Fitting a nanobody to an acyl carrier protein

The surface this nanobody covers has two characters. One part is a hydrophobic patch on the target's helices, made of phenylalanine, valine, tyrosine and leucine side chains. Beside it lies an acidic strip that runs from the end of a helix into a loop. The target is an acyl carrier protein from Actinomycetes.

The target sequence is: MSPSPVVRTDAAGIADWLHGRIAAFADLAPDSFTDEARFTDLGFTSVYALVLCGEIEDTFGIEVEPNMIWDYPTVRELAAALAELP

The starting nanobody is: EVQLQASGGGFVQPGGSLRLSCAASGYTESIKWIGWFRQAPGKEREFVSAIRTRGRIRTYYADSVKGRFTISRDNSKNTVYLQMNSLRAEDTATYYCAPITAETARYLGLDPDYWGQGTQVTVSS

In silico complex, binder last:
């Protein structure tokens, strides 16, 4: 059984991870949007926000309220906020 | 494998109430969120409400149903409920319950065979 890749838990590492997950879900080339793009401009729905919260919990062990997705509505802002949680 | 069964639909007059049930069977600990969705004829399927299945109760609602619908759970019965009050004609739809997953998010407006059977709610005078 291969070990899972280590994901960095600082803001830059979380941002890289979020960028990749969003690109994969939205079927976007990774270089087609920046970490400054607003989630609503990327087509986020309430359902995907709930999915993303579950993935964040699975990856980082952090319990995330879906309102954080809307309170920090870009990859950069969300990653910074997640990096400050315990 | 988890199976979710929606039930409790019916005919009701505007302003009336109805309670839907979503019974889970099988292995429910892998499901973090269960959601209610609905689809009226000729419209895309839309999110209605979701509840966290474990831990503290956490709930979320589409704006169109806030204040009128209440989602709840009874973990001793592995069942999620949707209490629908102050029903309106625009609430007429087939209602579905499903786990909240990337697959659910991708198929929300697509593939009717993915969603299977639902329970019909008809609000008419």
């Amino acid at each position: 059984m291969s070990p899972s890749p280590v994901v960095r838990t600082d803001a830059a590492g979380i941002a890289d991870w979020l960028h990749g997950r969003i690109a994969a879900f939205a079927d976007l080339a990774p270089d087609s949007f920046t970490d400054e793009a607003r989630f609503t401009d990327l087509g986020f729905t309430s359902v995907y926000a709930l999915v993303l919260c579950g993935e964040i919990e699975d990856t980082f062990g952090i319990e995330v309220e879906p309102n954080m997705i809307w309170d920090y509505p870009t990859v950069r802002e969300l990653a910074a906020a997640l990096a400050e949680l315990p | 494998e988890v199976q979710l069964q929606a039930s409790g639909g019916g005919f009701v007059q505007p302003g009336g109430s109805l309670r839907l049930s979503c019974a889970a069977s099988g292995y429910t600990e892998s499901i973090k969120w269960i959601g209610w969705f609905r689809q009226a004829p000729g419209k895309e399927r839309e999110f209605v409400s979701a509840i966290r299945t474990r831990g503290r109760i956490r709930t979320y609602y589409a704006d169109s149903v806030k204040g009128r619908f209440t989602i709840s759970r009874d973990n001793s019965k592995n069942t999620v409920y949707l209490q629908m009050n102050s029903l309106r004609a625009e609430d007429t739809a087939t209602y579905y319950c499903a786990p909240i997953t990337a697959e659910t998010a991708r198929y929300l407006g697509l593939d009717p065979d993915y969603w299977g059977q639902g329970t019909q709610v008809t609000v008419s005078s």

The effect of each sequence change is inferred from a modelled complex, so structures and outcomes alike are computed rather than measured. Numbering is sequential along each chain, with no antibody scheme. Every mutation is in the binder, and each mutant is built on and compared with the running best.

At the outset, the binder's Lys32, Arg52 and Arg58 form salt bridges along the acidic strip. Its Trp33, Phe47, Ile100, Ala105 and Arg106 lie against the hydrophobic patch.

Would leucine in place of Arg58, leucine in place of Ile100 and lysine in place of Thr101 be worth keeping? Not especially; predicted binding barely changes. In CDR2, Leu58 gives up the salt bridges to the target's Glu63 and Glu65, but the binder's Arg56 picks up Glu65, perhaps compensating. In CDR3, Leu100 rests on the target's Leu50 as isoleucine does, and position 101 stays peripheral. The starting design remains the running best.

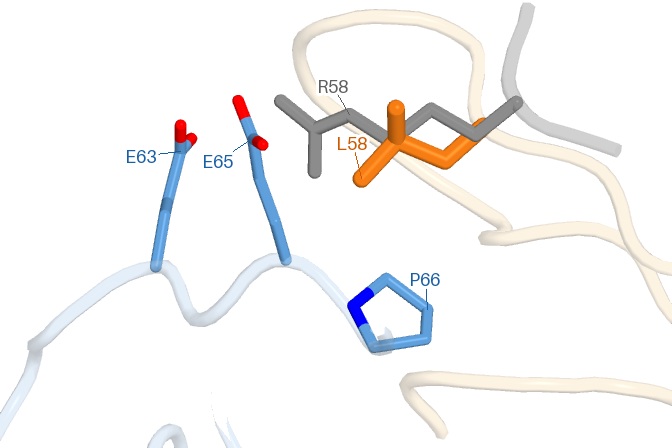
Leucine in place of Arg58 near the target's Glu63, Glu65 and Pro66, with the old side chain gray, the new one orange and target residues blue. Dashes in these pictures mark polar contacts in a single prediction; the discussion ignores those that don't recur across predictions.

Is the mutant with glutamine in place of Arg52 and aspartate in place of Ala105 predicted to bind more strongly? No, it appears to bind more weakly, and no reliable complex emerges. Arg52 in CDR2 normally pairs with the target's Glu57, while Ala105 in CDR3 sits against its Phe25 and Val47. A carboxylate on that greasy surface is plausibly costly, though the two mutations are not separated.

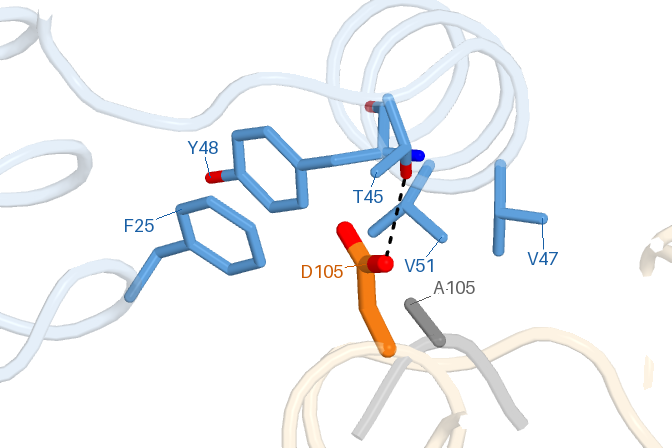
Aspartate in place of Ala105, with the target's Phe25, Val47, Tyr48 and Val51.

In which direction do leucine in place of Ile31 and lysine in place of Arg52 push predicted binding? Nowhere; it stays put. Position 31 in CDR1 has no lasting contact either way. Lys52 preserves the positive charge and the salt bridge to the target's Glu57, and also reaches Glu63.

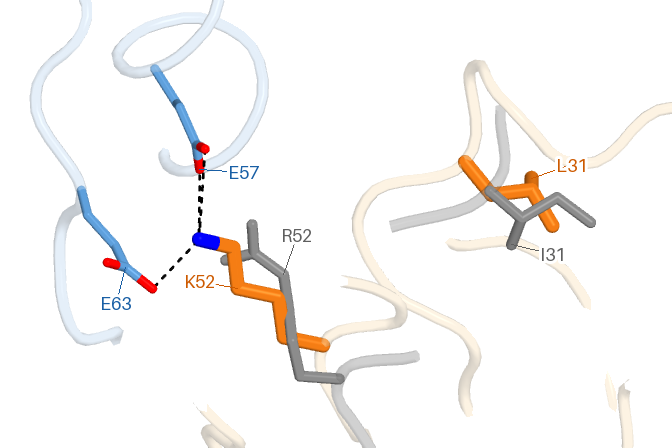
Lysine in place of Arg52 and leucine in place of Ile31, with the target's Glu57 and Glu63.

Could lysine in place of Arg58 and valine in place of Thr101 give the binder a tighter hold? No, the modelled hold stays similar. Lys58 keeps the bridge to the target's Glu65 but loses Glu63, and Val101 only grazes the target's Val51, as threonine does. CDR3 trades packing on the target's Phe25 for contacts with Tyr48 and Val51.

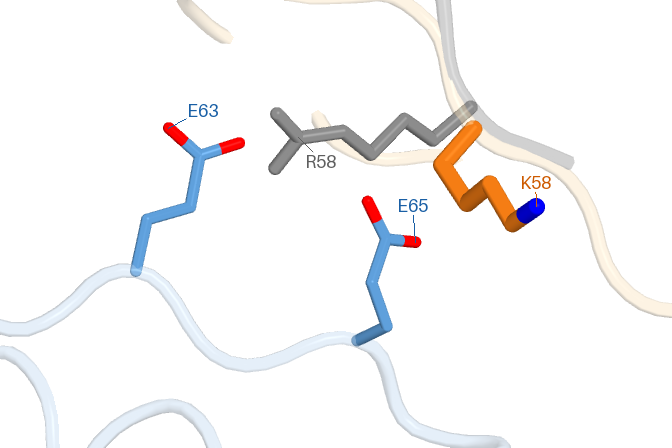
Lysine in place of Arg58, with the target's Glu63 and Glu65.

Would asparagine in place of Arg52 and valine in place of Ala105 be worth adopting? Not really; computed binding hardly moves. Asn52 lets go of the target's Glu57, but the binder's Arg58 shifts over to it while Arg56 engages Glu63. Val105 lies on the target's Val47 and Tyr48. Since the charge at 52 is dispensable here, the earlier aspartate at 105 looks more suspect than its glutamine companion.

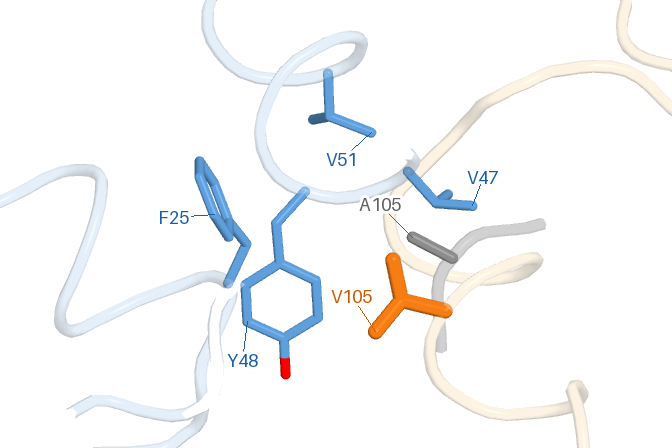
Valine in place of Ala105, with the target's Phe25, Val47, Tyr48 and Val51.

Do isoleucine in place of Arg52 and phenylalanine in place of Ile100 strengthen predicted binding? No, it appears comparable. Ile52 makes no persistent contact, and the binder's Lys32 and Arg58 cover the target's Glu57 instead. Phe100 spans the target's Val47 and Leu50, but the binder's Phe47 loses Val47, so the extra ring seems mostly to redistribute the packing.

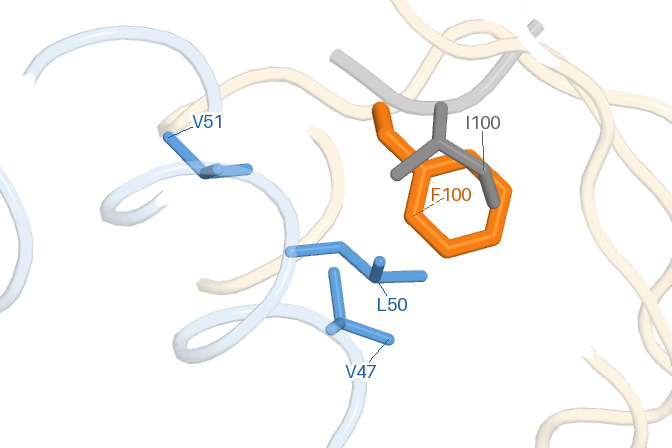
Phenylalanine in place of Ile100, with the target's Val47, Leu50 and Val51.

Which way do tyrosine in place of Ala102, serine in place of Ala105 and leucine in place of Arg106 move predicted binding? Neither way. Leu106 loses arginine's packing and backbone hydrogen bond with the target's Phe25, and Ser105 only brushes the patch. Tyr102, however, settles against Phe25 where alanine scarcely reaches, which may offset those losses.

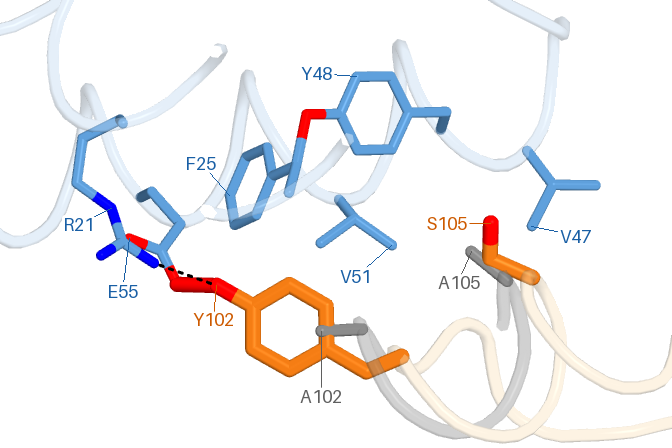
Serine in place of Ala105 and tyrosine in place of Ala102, with the target's Phe25, Val47, Tyr48 and Val51.

Could glycine in place of Ser30 and arginine in place of Lys32 tighten the grip? No, the predicted grip is much the same. Both sit in CDR1, where position 30 has no regular partner. Arg32 retains the bridge to the target's Asp58 and adds Glu57, which the binder's Arg52 already serves in the running best.

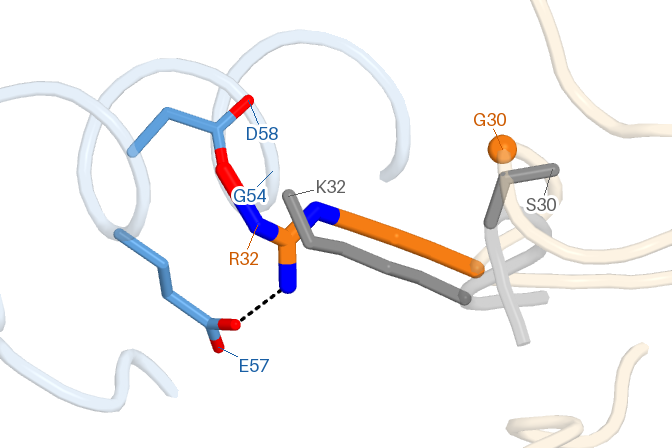
Arginine in place of Lys32 and glycine in place of Ser30, with the target's Gly54, Glu57 and Asp58.

Would arginine in place of Ala50 and lysine in place of Arg106 be worth keeping? No, predicted binding declines steeply, leaving no trustworthy pose. The binder's Ala50, in CDR2, just grazes the target's Leu50, so a long charged side chain there may crowd a hydrophobic spot. The mutant also alters the residue that hydrogen bonds to the backbone of the target's Phe25.

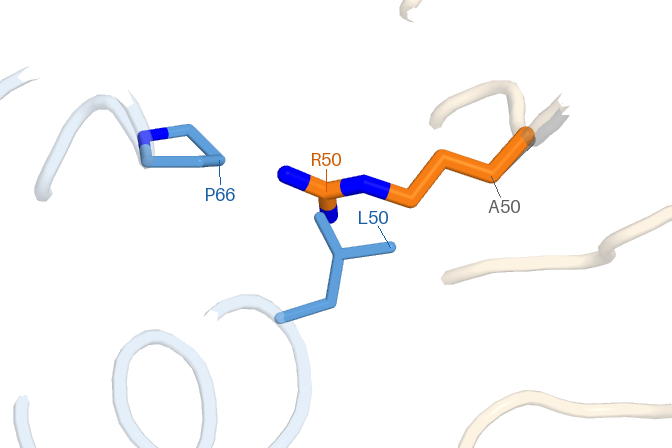
Arginine in place of Ala50, laid onto the earlier design's pose, with the target's Leu50 and Pro66.

Is the mutant with lysine in place of Arg106 and tyrosine in place of Leu108 expected to bind more strongly? No, it appears about equal. Lys106 loses the hydrogen bond but still leans on the target's Phe25, and Tyr108 makes fuller contact with the target's Val47 than leucine does. That tolerance points toward Arg50 as the previous mutant's problem.

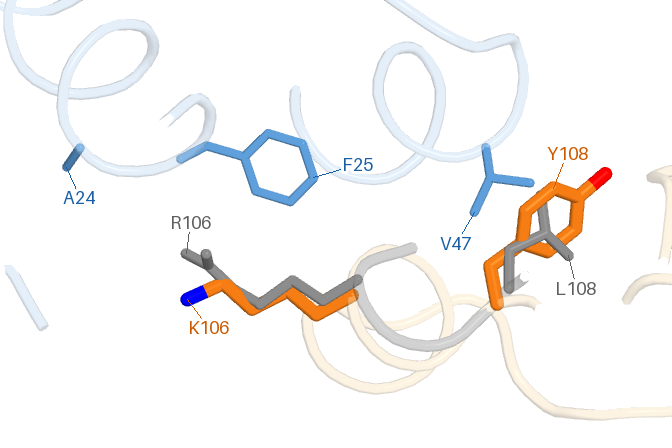
Lysine in place of Arg106 and tyrosine in place of Leu108, with the target's Ala24, Phe25 and Val47.

Where do glutamine in place of Arg58 and leucine in place of Ile100 take predicted binding? It stays level. Gln58 replaces arginine's salt bridges with a hydrogen bond to the target's Glu65, and Leu100 keeps the contact with the target's Leu50. Position 58 seems accommodating despite its acidic neighbours.

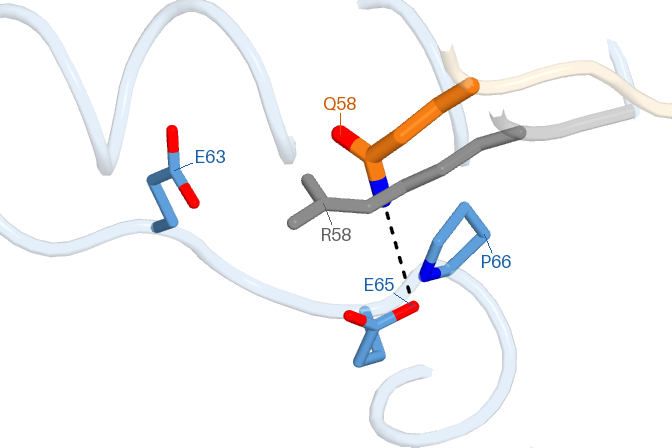
Glutamine in place of Arg58, with the target's Glu63, Glu65 and Pro66.

Could glutamine in place of Ile100, methionine in place of Ala102 and tyrosine in place of Arg106 give a firmer hold? No, the modelled hold is far looser, with no dependable pose. Glutamine brings a polar amide to where isoleucine meets the target's Leu50, a likely mismatch. The other two mutations reshape the stretch facing the target's Phe25 and could share the blame.

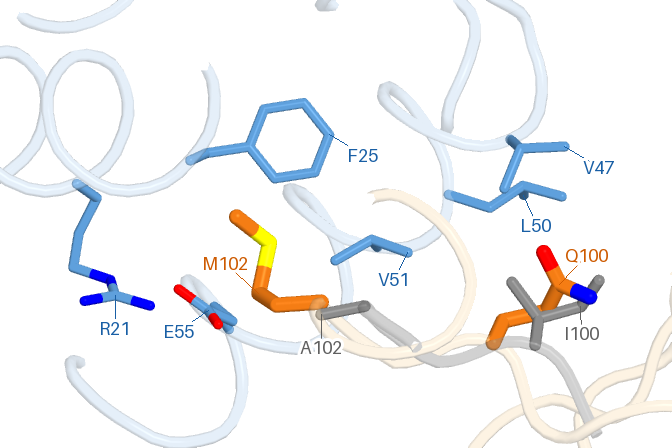
Glutamine in place of Ile100 and methionine in place of Ala102, with the target's Phe25, Val47, Leu50 and Val51.

Would tyrosine in place of Ile100 and threonine in place of Ala102 be worth adopting? No, predicted binding falls sharply and the binder has no convincing placement. Phenylalanine is tolerated at 100, so tyrosine's hydroxyl may be unwelcome beside the target's Leu50. Thr102 replaces an alanine with only glancing contacts, but it cannot be cleared.

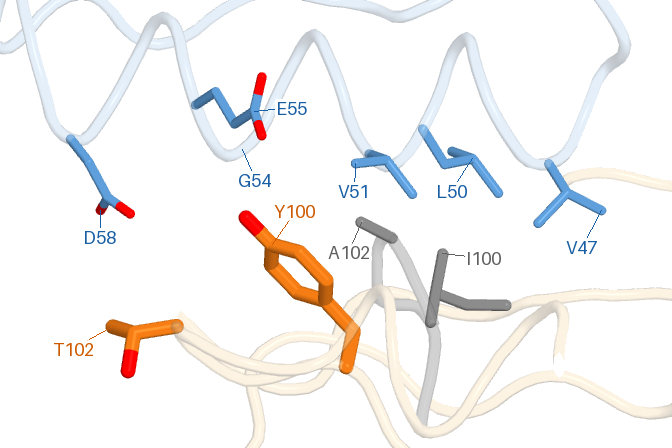
Tyrosine in place of Ile100 and threonine in place of Ala102, laid onto the earlier design's pose, with the target's Val47, Leu50 and Val51.

Are lysine in place of Arg58 and tryptophan in place of Ile100 predicted to strengthen binding? No, it appears much weaker, again without a reliable complex. Lys58 is tolerated in an earlier mutant, which casts suspicion on Trp100. Its double ring may be too bulky for the space against the target's Leu50.

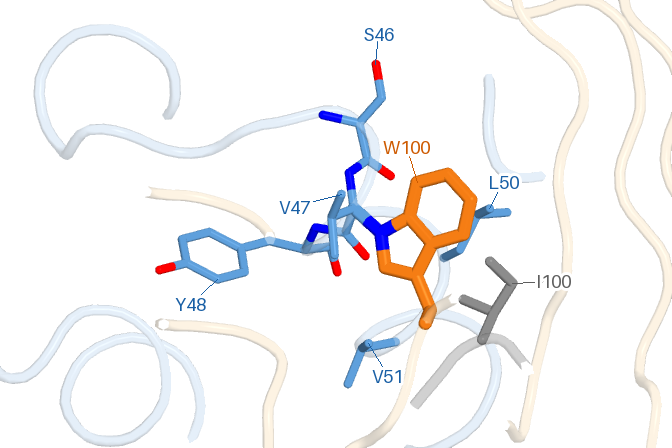
Tryptophan in place of Ile100, with the target's Val47, Leu50 and Val51.

In which direction do arginine in place of Trp33 and lysine in place of Arg52 push predicted binding? Upward, and this mutant becomes the running best. Trp33, in CDR1, lies on the target's Leu50 and Pro66. Arg33 keeps the Leu50 contact while bridging to Glu57 and Glu65, so its hydrocarbon stem and charged tip seem suited to the border between patch and strip. Lys52 pairs with the target's Glu57 and Glu63, as it does without benefit in an earlier mutant. That suggests Arg33 matters more, although it is never tested alone.

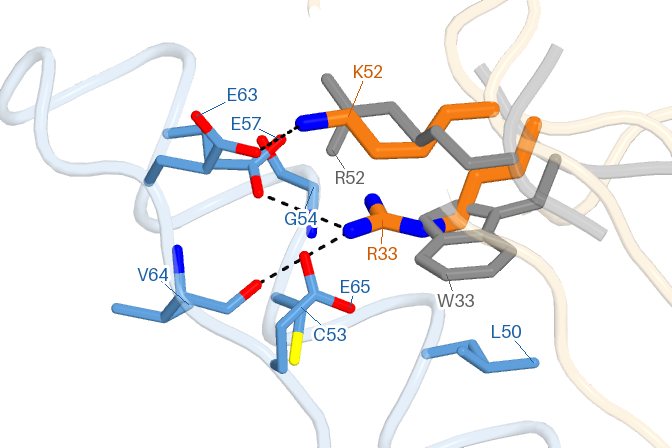
Arginine in place of Trp33 and lysine in place of Arg52, with the target's Leu50, Glu57, Glu63 and Glu65.

Could leucine in place of Arg33 and glycine in place of Ala105 tighten the hold? No, the predicted hold is far looser, and no credible pose remains. Leucine cannot form the new salt bridges, and glycine removes the methyl group that now touches the target's Phe25 and Tyr48 while making CDR3 more flexible. Either could contribute.

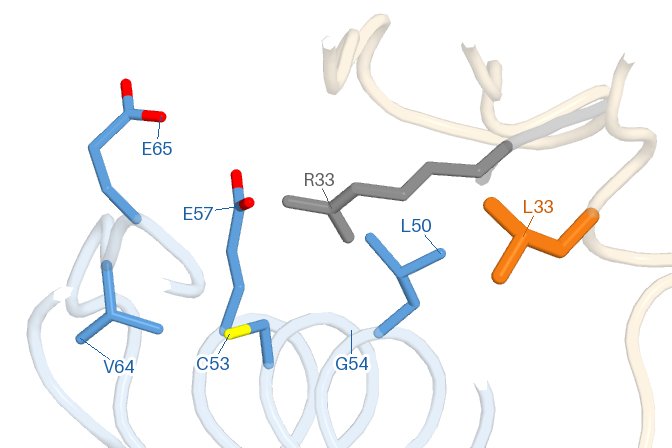
Leucine in place of Arg33, with the target's Leu50, Gly54, Glu57 and Glu65.

Would leucine in place of Ile31 and alanine in place of Ile100 be worth keeping? Yes, predicted binding improves, and both join the running best. Leu31 still has no lasting contact. Ala100 keeps the target's Leu50 but releases Val51, and the interface rearranges. The binder's Arg33 gains the target's Gly54 and Asp58 while leaving Glu65, and framework Phe37 takes over the target's Val47 from Phe47. The smaller side chain may let the binder settle differently, though the pair shares the credit.

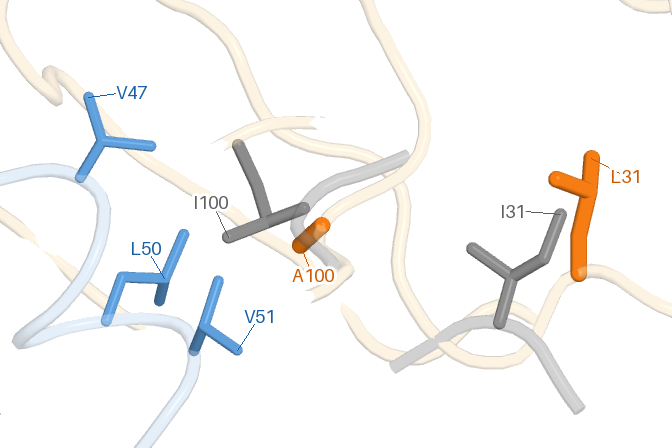
Alanine in place of Ile100 and leucine in place of Ile31, with the target's Val47, Leu50 and Val51.

Is the mutant with leucine in place of Ala100 and arginine in place of Tyr107 predicted to bind more strongly? No, it appears comparable, and the running best stands. Leu100 meets the target's Val51 instead of Leu50, while position 107 in CDR3 has no steady partner. The binder's Lys52 regains a bridge to the target's Glu57, but framework contacts with the target's Ser46 and Leu50 are lost.

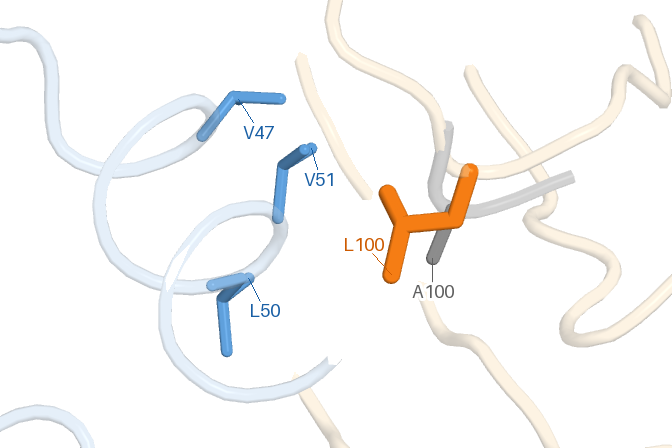
Leucine in place of Ala100, with the target's Val47, Leu50 and Val51.

Which way do leucine in place of Ala100, arginine in place of Tyr107 and aspartate in place of Pro112 move predicted binding? Upward, and all three are carried forward. Only Asp112 distinguishes this mutant from the previous one, so it makes the difference in this setting. The contacts do not explain why: they change just as before, and position 112 holds no contact with the target. An effect on the shape of CDR3 is one possibility.

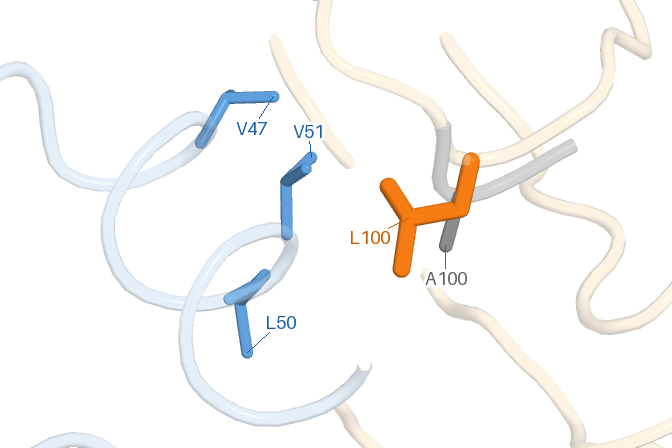
Leucine in place of Ala100, with the target's Val47, Leu50 and Val51.

That mutant is the overall best, with a confidently modelled interface and far better predicted binding than the start. It differs by Leu31, Arg33, Lys52, Leu100, Arg107 and Asp112.

Its sequence is: EVQLQASGGGFVQPGGSLRLSCAASGYTESLKRIGWFRQAPGKEREFVSAIKTRGRIRTYYADSVKGRFTISRDNSKNTVYLQMNSLRAEDTATYYCAPLTAETARRLGLDDDYWGQGTQVTVSS

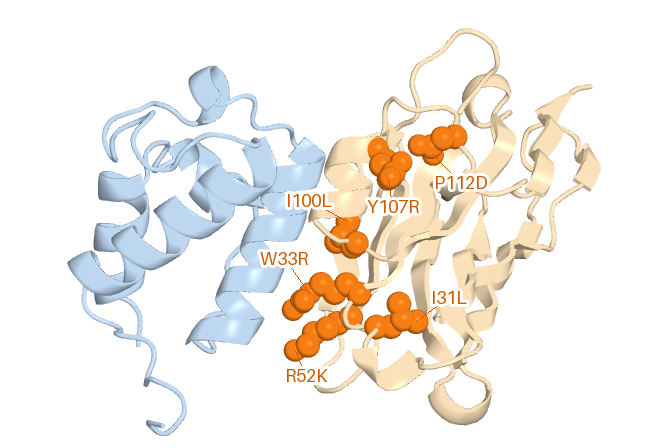
The whole final complex, with the target pale blue, the binder pale orange and side chains that differ from the start as orange spheres.

For this target, the predictions favor positive side chains along the acidic strip. The binder's Lys32, Arg33, Lys52, Arg56 and Arg58 together cover the target's Glu57, Asp58, Glu63 and Glu65. Arginine looks especially useful at 33, whereas 52 and 58 can each lose their charge, apparently because neighbours step in.

On the patch formed by the target's Phe25, Val47, Tyr48, Leu50 and Val51, the predictions favor modest hydrophobic side chains: alanine or leucine at binder position 100 and a small uncharged residue such as alanine at 105. The binder's Phe37, Phe47, Tyr60, Arg106 and Leu108 complete the packing, and Asp112 helps without a visible contact. They argue against glutamine, tyrosine or tryptophan at 100, aspartate or glycine at 105, leucine at 33 and arginine at 50, though each of those warnings comes from a mutant carrying more than one mutation.